Designing a minibinder against a DUF5678 domain-containing protein

The binder covers a largely nonpolar surface of the DUF5678 domain-containing protein from Candidatus Staskawiczbacteria, where helices, strand segments and loops present valine, isoleucine and phenylalanine side chains beside several charged ones. All structures and binding effects described here come from computation, not from measurement.

Target sequence: MEENLVKTVDIGAIVNKGKRIYEKIKSKYQPKYNGKFLAIEVDSKDVFFADSSVKAVEAAKKKYPDKVFFVVKIGFSVNEIFSRLKKDAL

Starting binder, with 74 residues: SRIVRIMKEGIRKFNKKSSDPEEMAEYVHQLALNLFEGEPGISPETIEEYVATLVNVAESGSIEKLLKALEELA

Each design is made from and compared with the working design, the best so far. Target residues are identified as such; all others belong to the binder.

1. What happens with Leu35Ile in helix 2 and Val51Ser and Val55Ala in helix 3? Result: The combination is predicted to impair binding. Originally Leu35 touches target Glu2, and both valines lie against target Phe82. The new binder cannot be placed reliably, so its contacts are unknown, though serine and alanine would offer that ring less nonpolar surface. The starting binder stays.

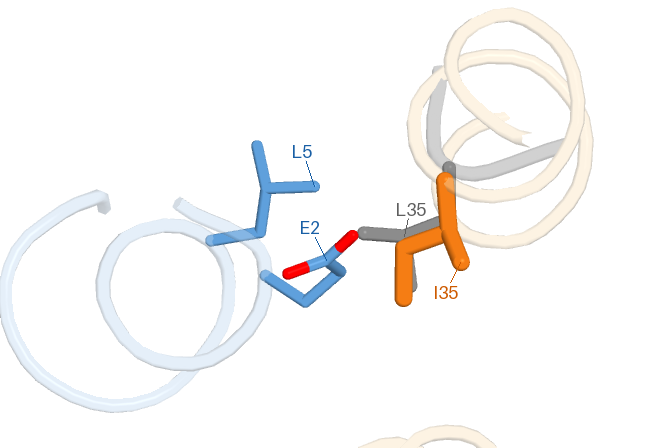
Leu35Ile near target Glu2 and Leu5, with the old side chain in gray, the new one in orange and target residues in blue. Each close-up shows one of several predicted models, with close polar atoms joined by dashes; the discussion ignores those that don't recur across predictions.

2. How does Glu37Met in helix 2 fare? Result: It is predicted to stabilize the complex greatly. Glu37 forms a salt bridge with target Lys61 but sits close to the negative target Glu58. Methionine gives up the bridge, keeps contact with target Val57 and reaches target Val54. Relief from repulsion and better coverage of the valines probably outweigh the lost charge pair. This becomes the working design.

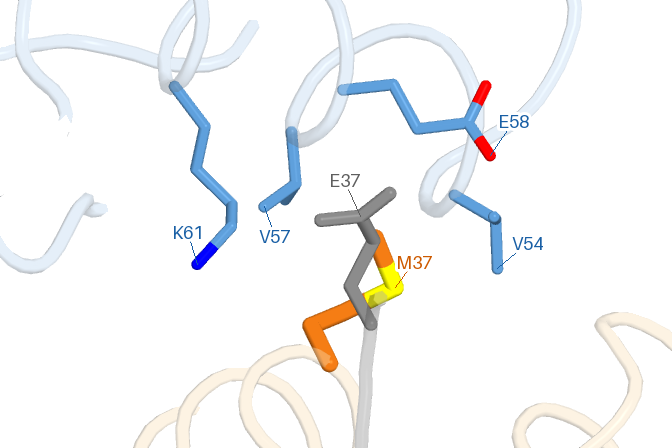
Glu37Met among target Val54, Val57, Glu58 and Lys61.

3. What about Ala25Tyr and Leu35Tyr in helix 2, with Pro44Ala in helix 3? Result: This design is predicted to bind far more weakly and is dropped. Where Ala25 grazes target Val78, tyrosine presses on target Val78 and Phe82. Positions 35 and 44 keep their target partners, Val6 and Val54. The binder shifts, and His29 and Val51 lose target Phe82, which suggests crowding, although no replacement is tested alone.

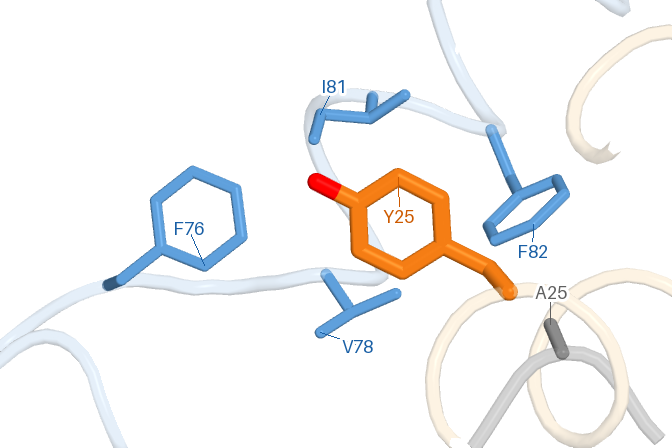
Ala25Tyr beside target Phe76, Val78, Ile81 and Phe82.

4. What does the charge reversal Glu26Arg in helix 2 do? Result: It is expected to reduce affinity sharply. Both side chains rest on target Val78, but glutamate pairs with target Lys19, whereas arginine puts another positive charge beside it. Repulsion is the likely cause. The binder also moves, taking Ala52 and Asn56 off target Phe82. Glu26 remains.

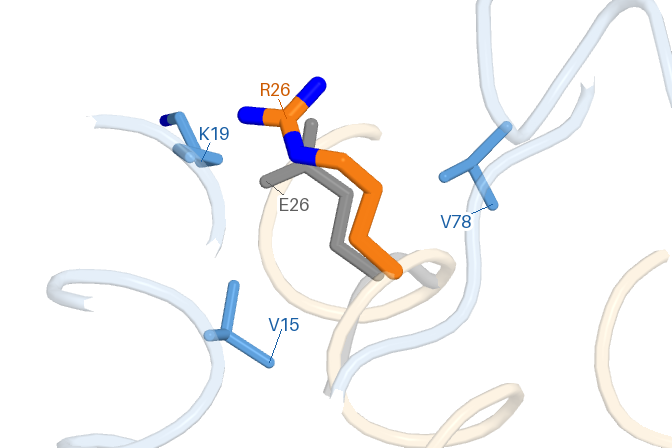
Glu26Arg with target Val15, Lys19 and Val78.

5. How does His29Phe in helix 2 affect the complex? Result: It is computed to be highly favorable. Histidine touches target Val78 and Phe82, and phenylalanine adds target Val71 and Ile81. Its larger, wholly nonpolar ring appears to suit this hydrophobic cluster, and the gain comes even though Glu26 loses its salt bridge to target Lys19. Phe29 joins Met37 in the working design.

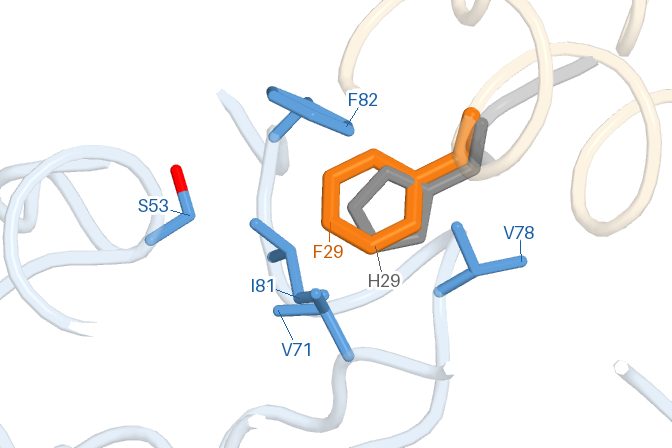
His29Phe amid target Ser53, Val71, Val78, Ile81 and Phe82.

6. What follows from Ala52Glu in helix 3? Result: Predicted binding is essentially unchanged. Glutamate lies against target Phe82 as alanine does, perhaps through the nonpolar stem of its side chain, and finds no charged partner. Arg2 parts from target Glu3, and Glu48 from target Leu90, at little apparent cost. The working design keeps Ala52.

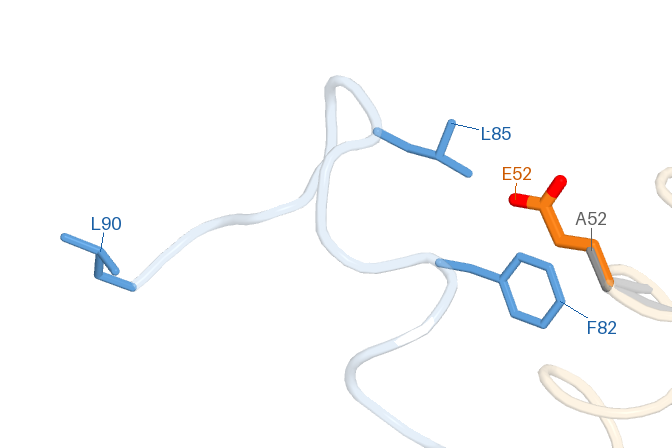
Ala52Glu near target Phe82, Leu85 and Leu90.

7. What if Glu9Tyr in helix 1 accompanies Phe29His and Gln30Lys in helix 2? Result: The set is predicted to destabilize the complex severely and is discarded. Glu9 has no lasting partner, but Phe29 occupies the hydrophobic cluster and Gln30 hydrogen-bonds to the backbone of target Val71. No dependable bound arrangement emerges afterward. Undoing design 5 probably hurts, as may placing a charge by target Val15 and Phe70.

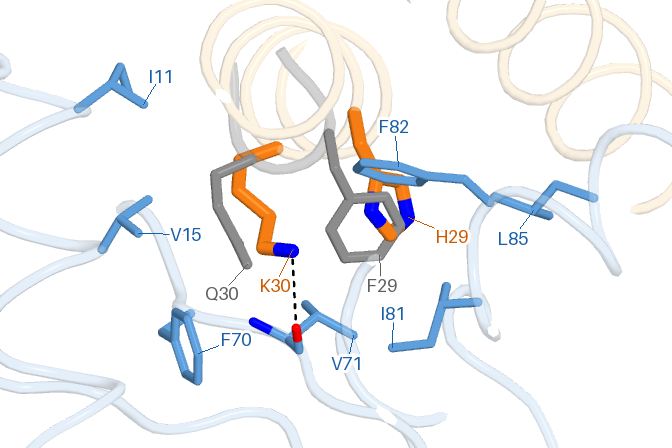
Gln30Lys and Phe29His with nearby target residues, including Val15, Phe70, Val71, Ile81 and Phe82.

8. What is the effect of Gln30Asn in helix 2? Result: Affinity is expected to stay about level. The shorter amide no longer reaches target Phe70, yet it still touches target Val15 and hydrogen-bonds to the backbone of target Val71. Either amide thus seems able to serve here. Elsewhere, Glu26 regains its salt bridge while Phe29 loses target Val78. The working design is unchanged.

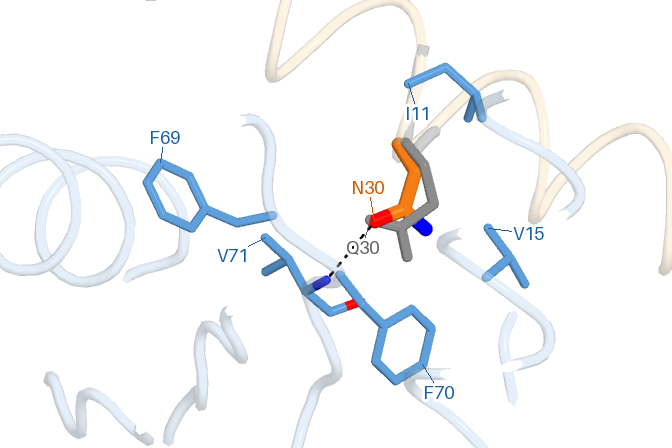
Gln30Asn beside target Ile11, Val15, Phe69, Phe70 and Val71.

9. How does the interface respond to Val55Trp in helix 3? Result: Weaker binding is predicted. Valine sits against target Phe82, while tryptophan meets target Val78 instead, and Phe29 loses touch with target Val78 and Ile81. The bulky indole may compete with Phe29 for the same patch, disturbing packing that is already in place. Val55 is retained.

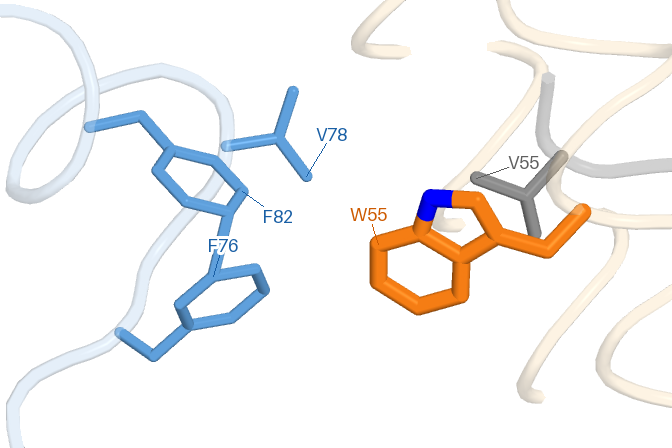
Val55Trp near target Phe76, Val78 and Phe82.

10. What comes of Asn34Ile in helix 2 with Ile47Val and Ala52Trp in helix 3? Result: Together they are computed to be very unfavorable and are not kept. Asn34 hydrogen-bonds to the backbone of target Phe69, Ile47 touches target Val54, and Ala52 touches target Phe82. The new placement is too uncertain to interpret. An isoleucine side chain cannot make that hydrogen bond, but the size changes in helix 3 could also contribute.

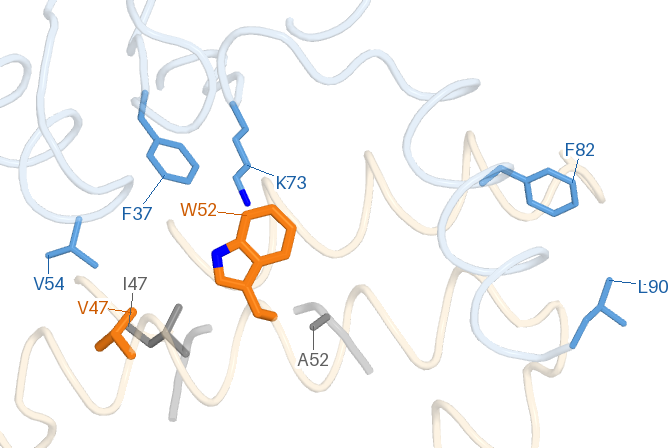
Ala52Trp and Ile47Val with target Phe37, Val54, Lys73, Phe82 and Leu90.

11. How do Arg2His and Lys17Arg in helix 1 combine with Asn34Ser in helix 2? Result: They are expected to reduce affinity, so the working design stands. Position 2 still touches target Glu3, and position 17 remains at the fringe near target Asp10. Ser34 only brushes target Val6 and Val68 and lacks asparagine's bond to the backbone of target Phe69. That loss is a plausible cause, consistent with design 10, though neither design isolates it.

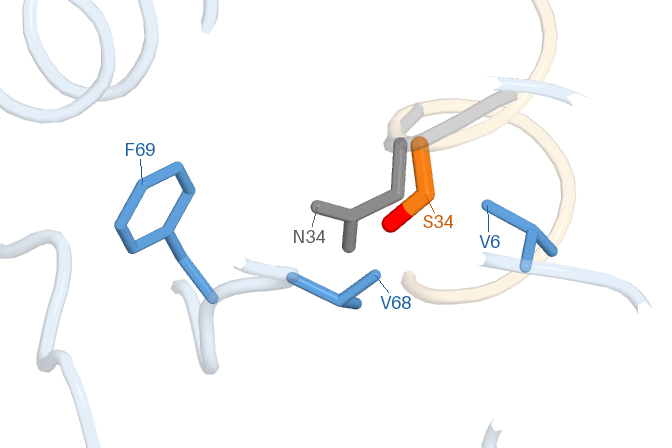
Asn34Ser beside target Val6, Val68 and Phe69.

12. What do Ile6Leu, Phe29Met and Glu59Tyr do, in helices 1, 2 and 3 respectively? Result: They are predicted to impair binding greatly and are set aside. Position 6 makes only glancing contact either way, and position 59 trades target Asn79 for target Phe82. Met29 merely skims target Val71 and Phe82, suggesting that a flexible chain fills the cluster less well than a phenyl ring, although the other replacements may share responsibility.

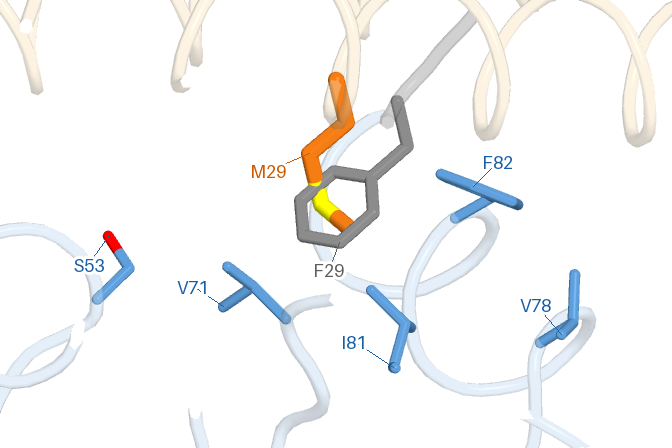
Phe29Met amid target Ser53, Val71, Val78, Ile81 and Phe82.

13. What happens when helix 2 takes Gln30Asn, Leu35Thr and Gly38Gln? Result: This design is predicted to bind more tightly. Gly38 only grazes target Lys61, whereas glutamine lies against target Asn4 and Leu5 and hydrogen-bonds to the latter's backbone. Thr35 preserves leucine's contact with target Val6, and its backbone bonds to target Asn4. Asn30 keeps the bond to target Val71. Since Gln30Asn alone is neutral, the new contacts near the target's N-terminus probably supply the gain. All three replacements enter the working design.

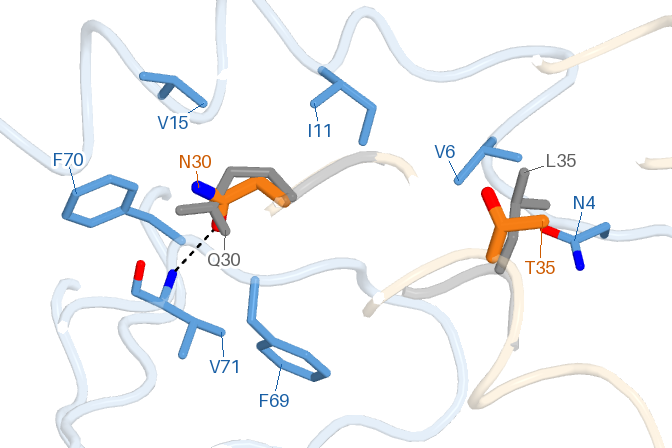
Gln30Asn and Leu35Thr with surrounding target residues, including Asn4, Val6, Val15 and Val71.

14. How do Phe29Glu, Met37Ala and Gln38Gly in helix 2 fare? Result: The set is predicted to destabilize the complex. Glu29 makes no persistent contact with the hydrophobic cluster, Ala37 keeps target Val57 but loses target Val54 and Glu58, and Gly38 gives up target Asn4 and Leu5. Each replacement removes packing, so the penalty may well be shared. None is carried forward.

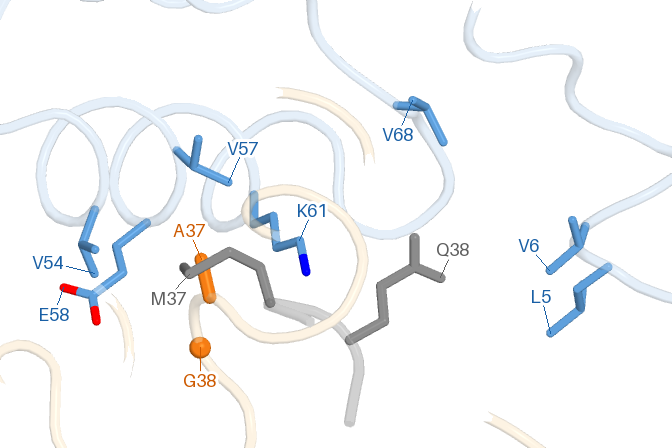
Met37Ala and Gln38Gly near target residues including Leu5, Val54, Val57, Glu58 and Lys61.

15. What does Tyr27Met in helix 2 change? Result: A large drop in affinity is expected. Tyrosine spans target Ile11 and Gly12, while methionine touches only the isoleucine. Glycine leaves the target's helix backbone exposed, and a flat ring may cover it better than a thin chain. Thr35 also loses target Val6, and Arg2 a salt bridge to target Glu3. Tyr27 stays.

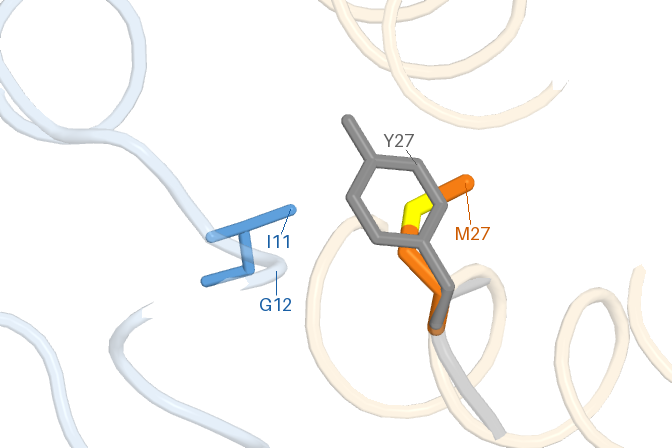
Tyr27Met beside target Ile11 and Gly12.

16. What about Gly10Gln in helix 1 with Ala52Glu and Glu59Lys in helix 3? Result: The combination is predicted to improve binding. Gln10 hydrogen-bonds to the backbone of target Lys7, where glycine has no regular partner. Lys59 keeps glutamate's contact with target Asn79 and adds a bond to its backbone. Glu52 still rests on target Phe82 and is neutral alone in design 6, so the new hydrogen bonds are the likelier explanation. This becomes the working design.

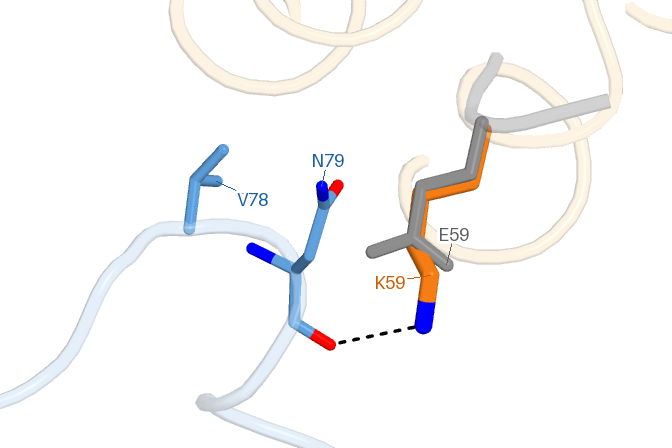
Glu59Lys next to target Val78 and Asn79.

17. What follows from Gln10His in helix 1 with Glu26Leu and Tyr27Asp in helix 2? Result: These replacements are computed to be strongly unfavorable and are rejected. His10 lacks the bond to target Lys7, and Leu26 retains target Val78 but loses target Val15 and Lys19. Asp27 takes over the salt bridge to that lysine while abandoning target Ile11 and Gly12. Relocating the charge pair apparently cannot make up for the lost packing and hydrogen bond.

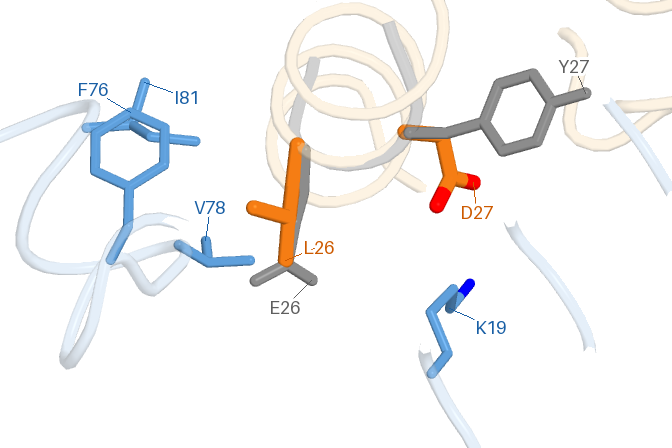
Glu26Leu and Tyr27Asp near target Lys19, Phe76, Val78 and Ile81, with the old binder overlaid on the new pose.

Design 16 is the best overall and is predicted to bind far more tightly than the starting binder, through a confidently modelled interface. It carries Gly10Gln, His29Phe, Gln30Asn, Leu35Thr, Glu37Met, Gly38Gln, Ala52Glu and Glu59Lys.

Final sequence: SRIVRIMKEQIRKFNKKSSDPEEMAEYVFNLALNTFMQEPGISPETIEEYVETLVNVAKSGSIEKLLKALEELA

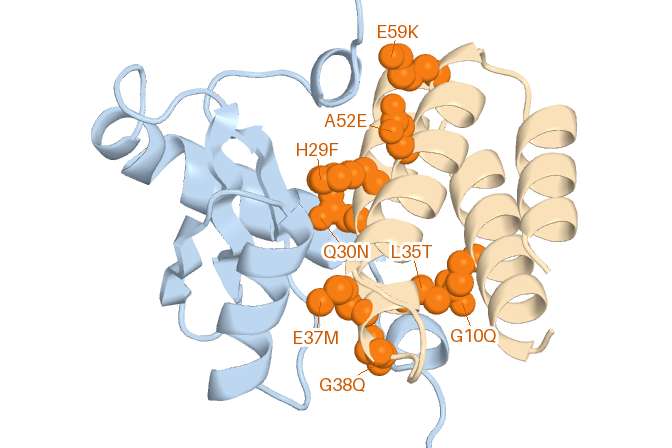
The whole final complex, with the target in pale blue, the binder in pale orange and side chains that differ from the start as orange spheres.

What does this target want from a binder? The predictions favor an interface carried by helix 2, with substantial side chains over the nonpolar patches: phenylalanine at 29 against target Val71, Ile81 and Phe82, methionine at 37 across target Val54 and Val57, and tyrosine at 27 over target Ile11 and Gly12. Helix 3 lends support, with Pro44 and Ile47 on target Val54 and compact valines at 51 and 55 on target Phe82.

They also favor polar side chains that reach the target's backbone, namely either amide at 30 and probably asparagine at 34. Glutamines at 10 and 38 and lysine at 59 extend this pattern, though their support comes only from combined replacements. Glutamate is preferred at 26, beside target Lys19, even if its salt bridge comes and goes.

The predictions argue against a positive charge at 26, an acid at 37 next to target Glu58, and removal of the rings at 27 and 29. Extra bulk around target Val78 and Phe82 also looks costly, most clearly for tryptophan at 55 and possibly for large aromatics at 25 and 52.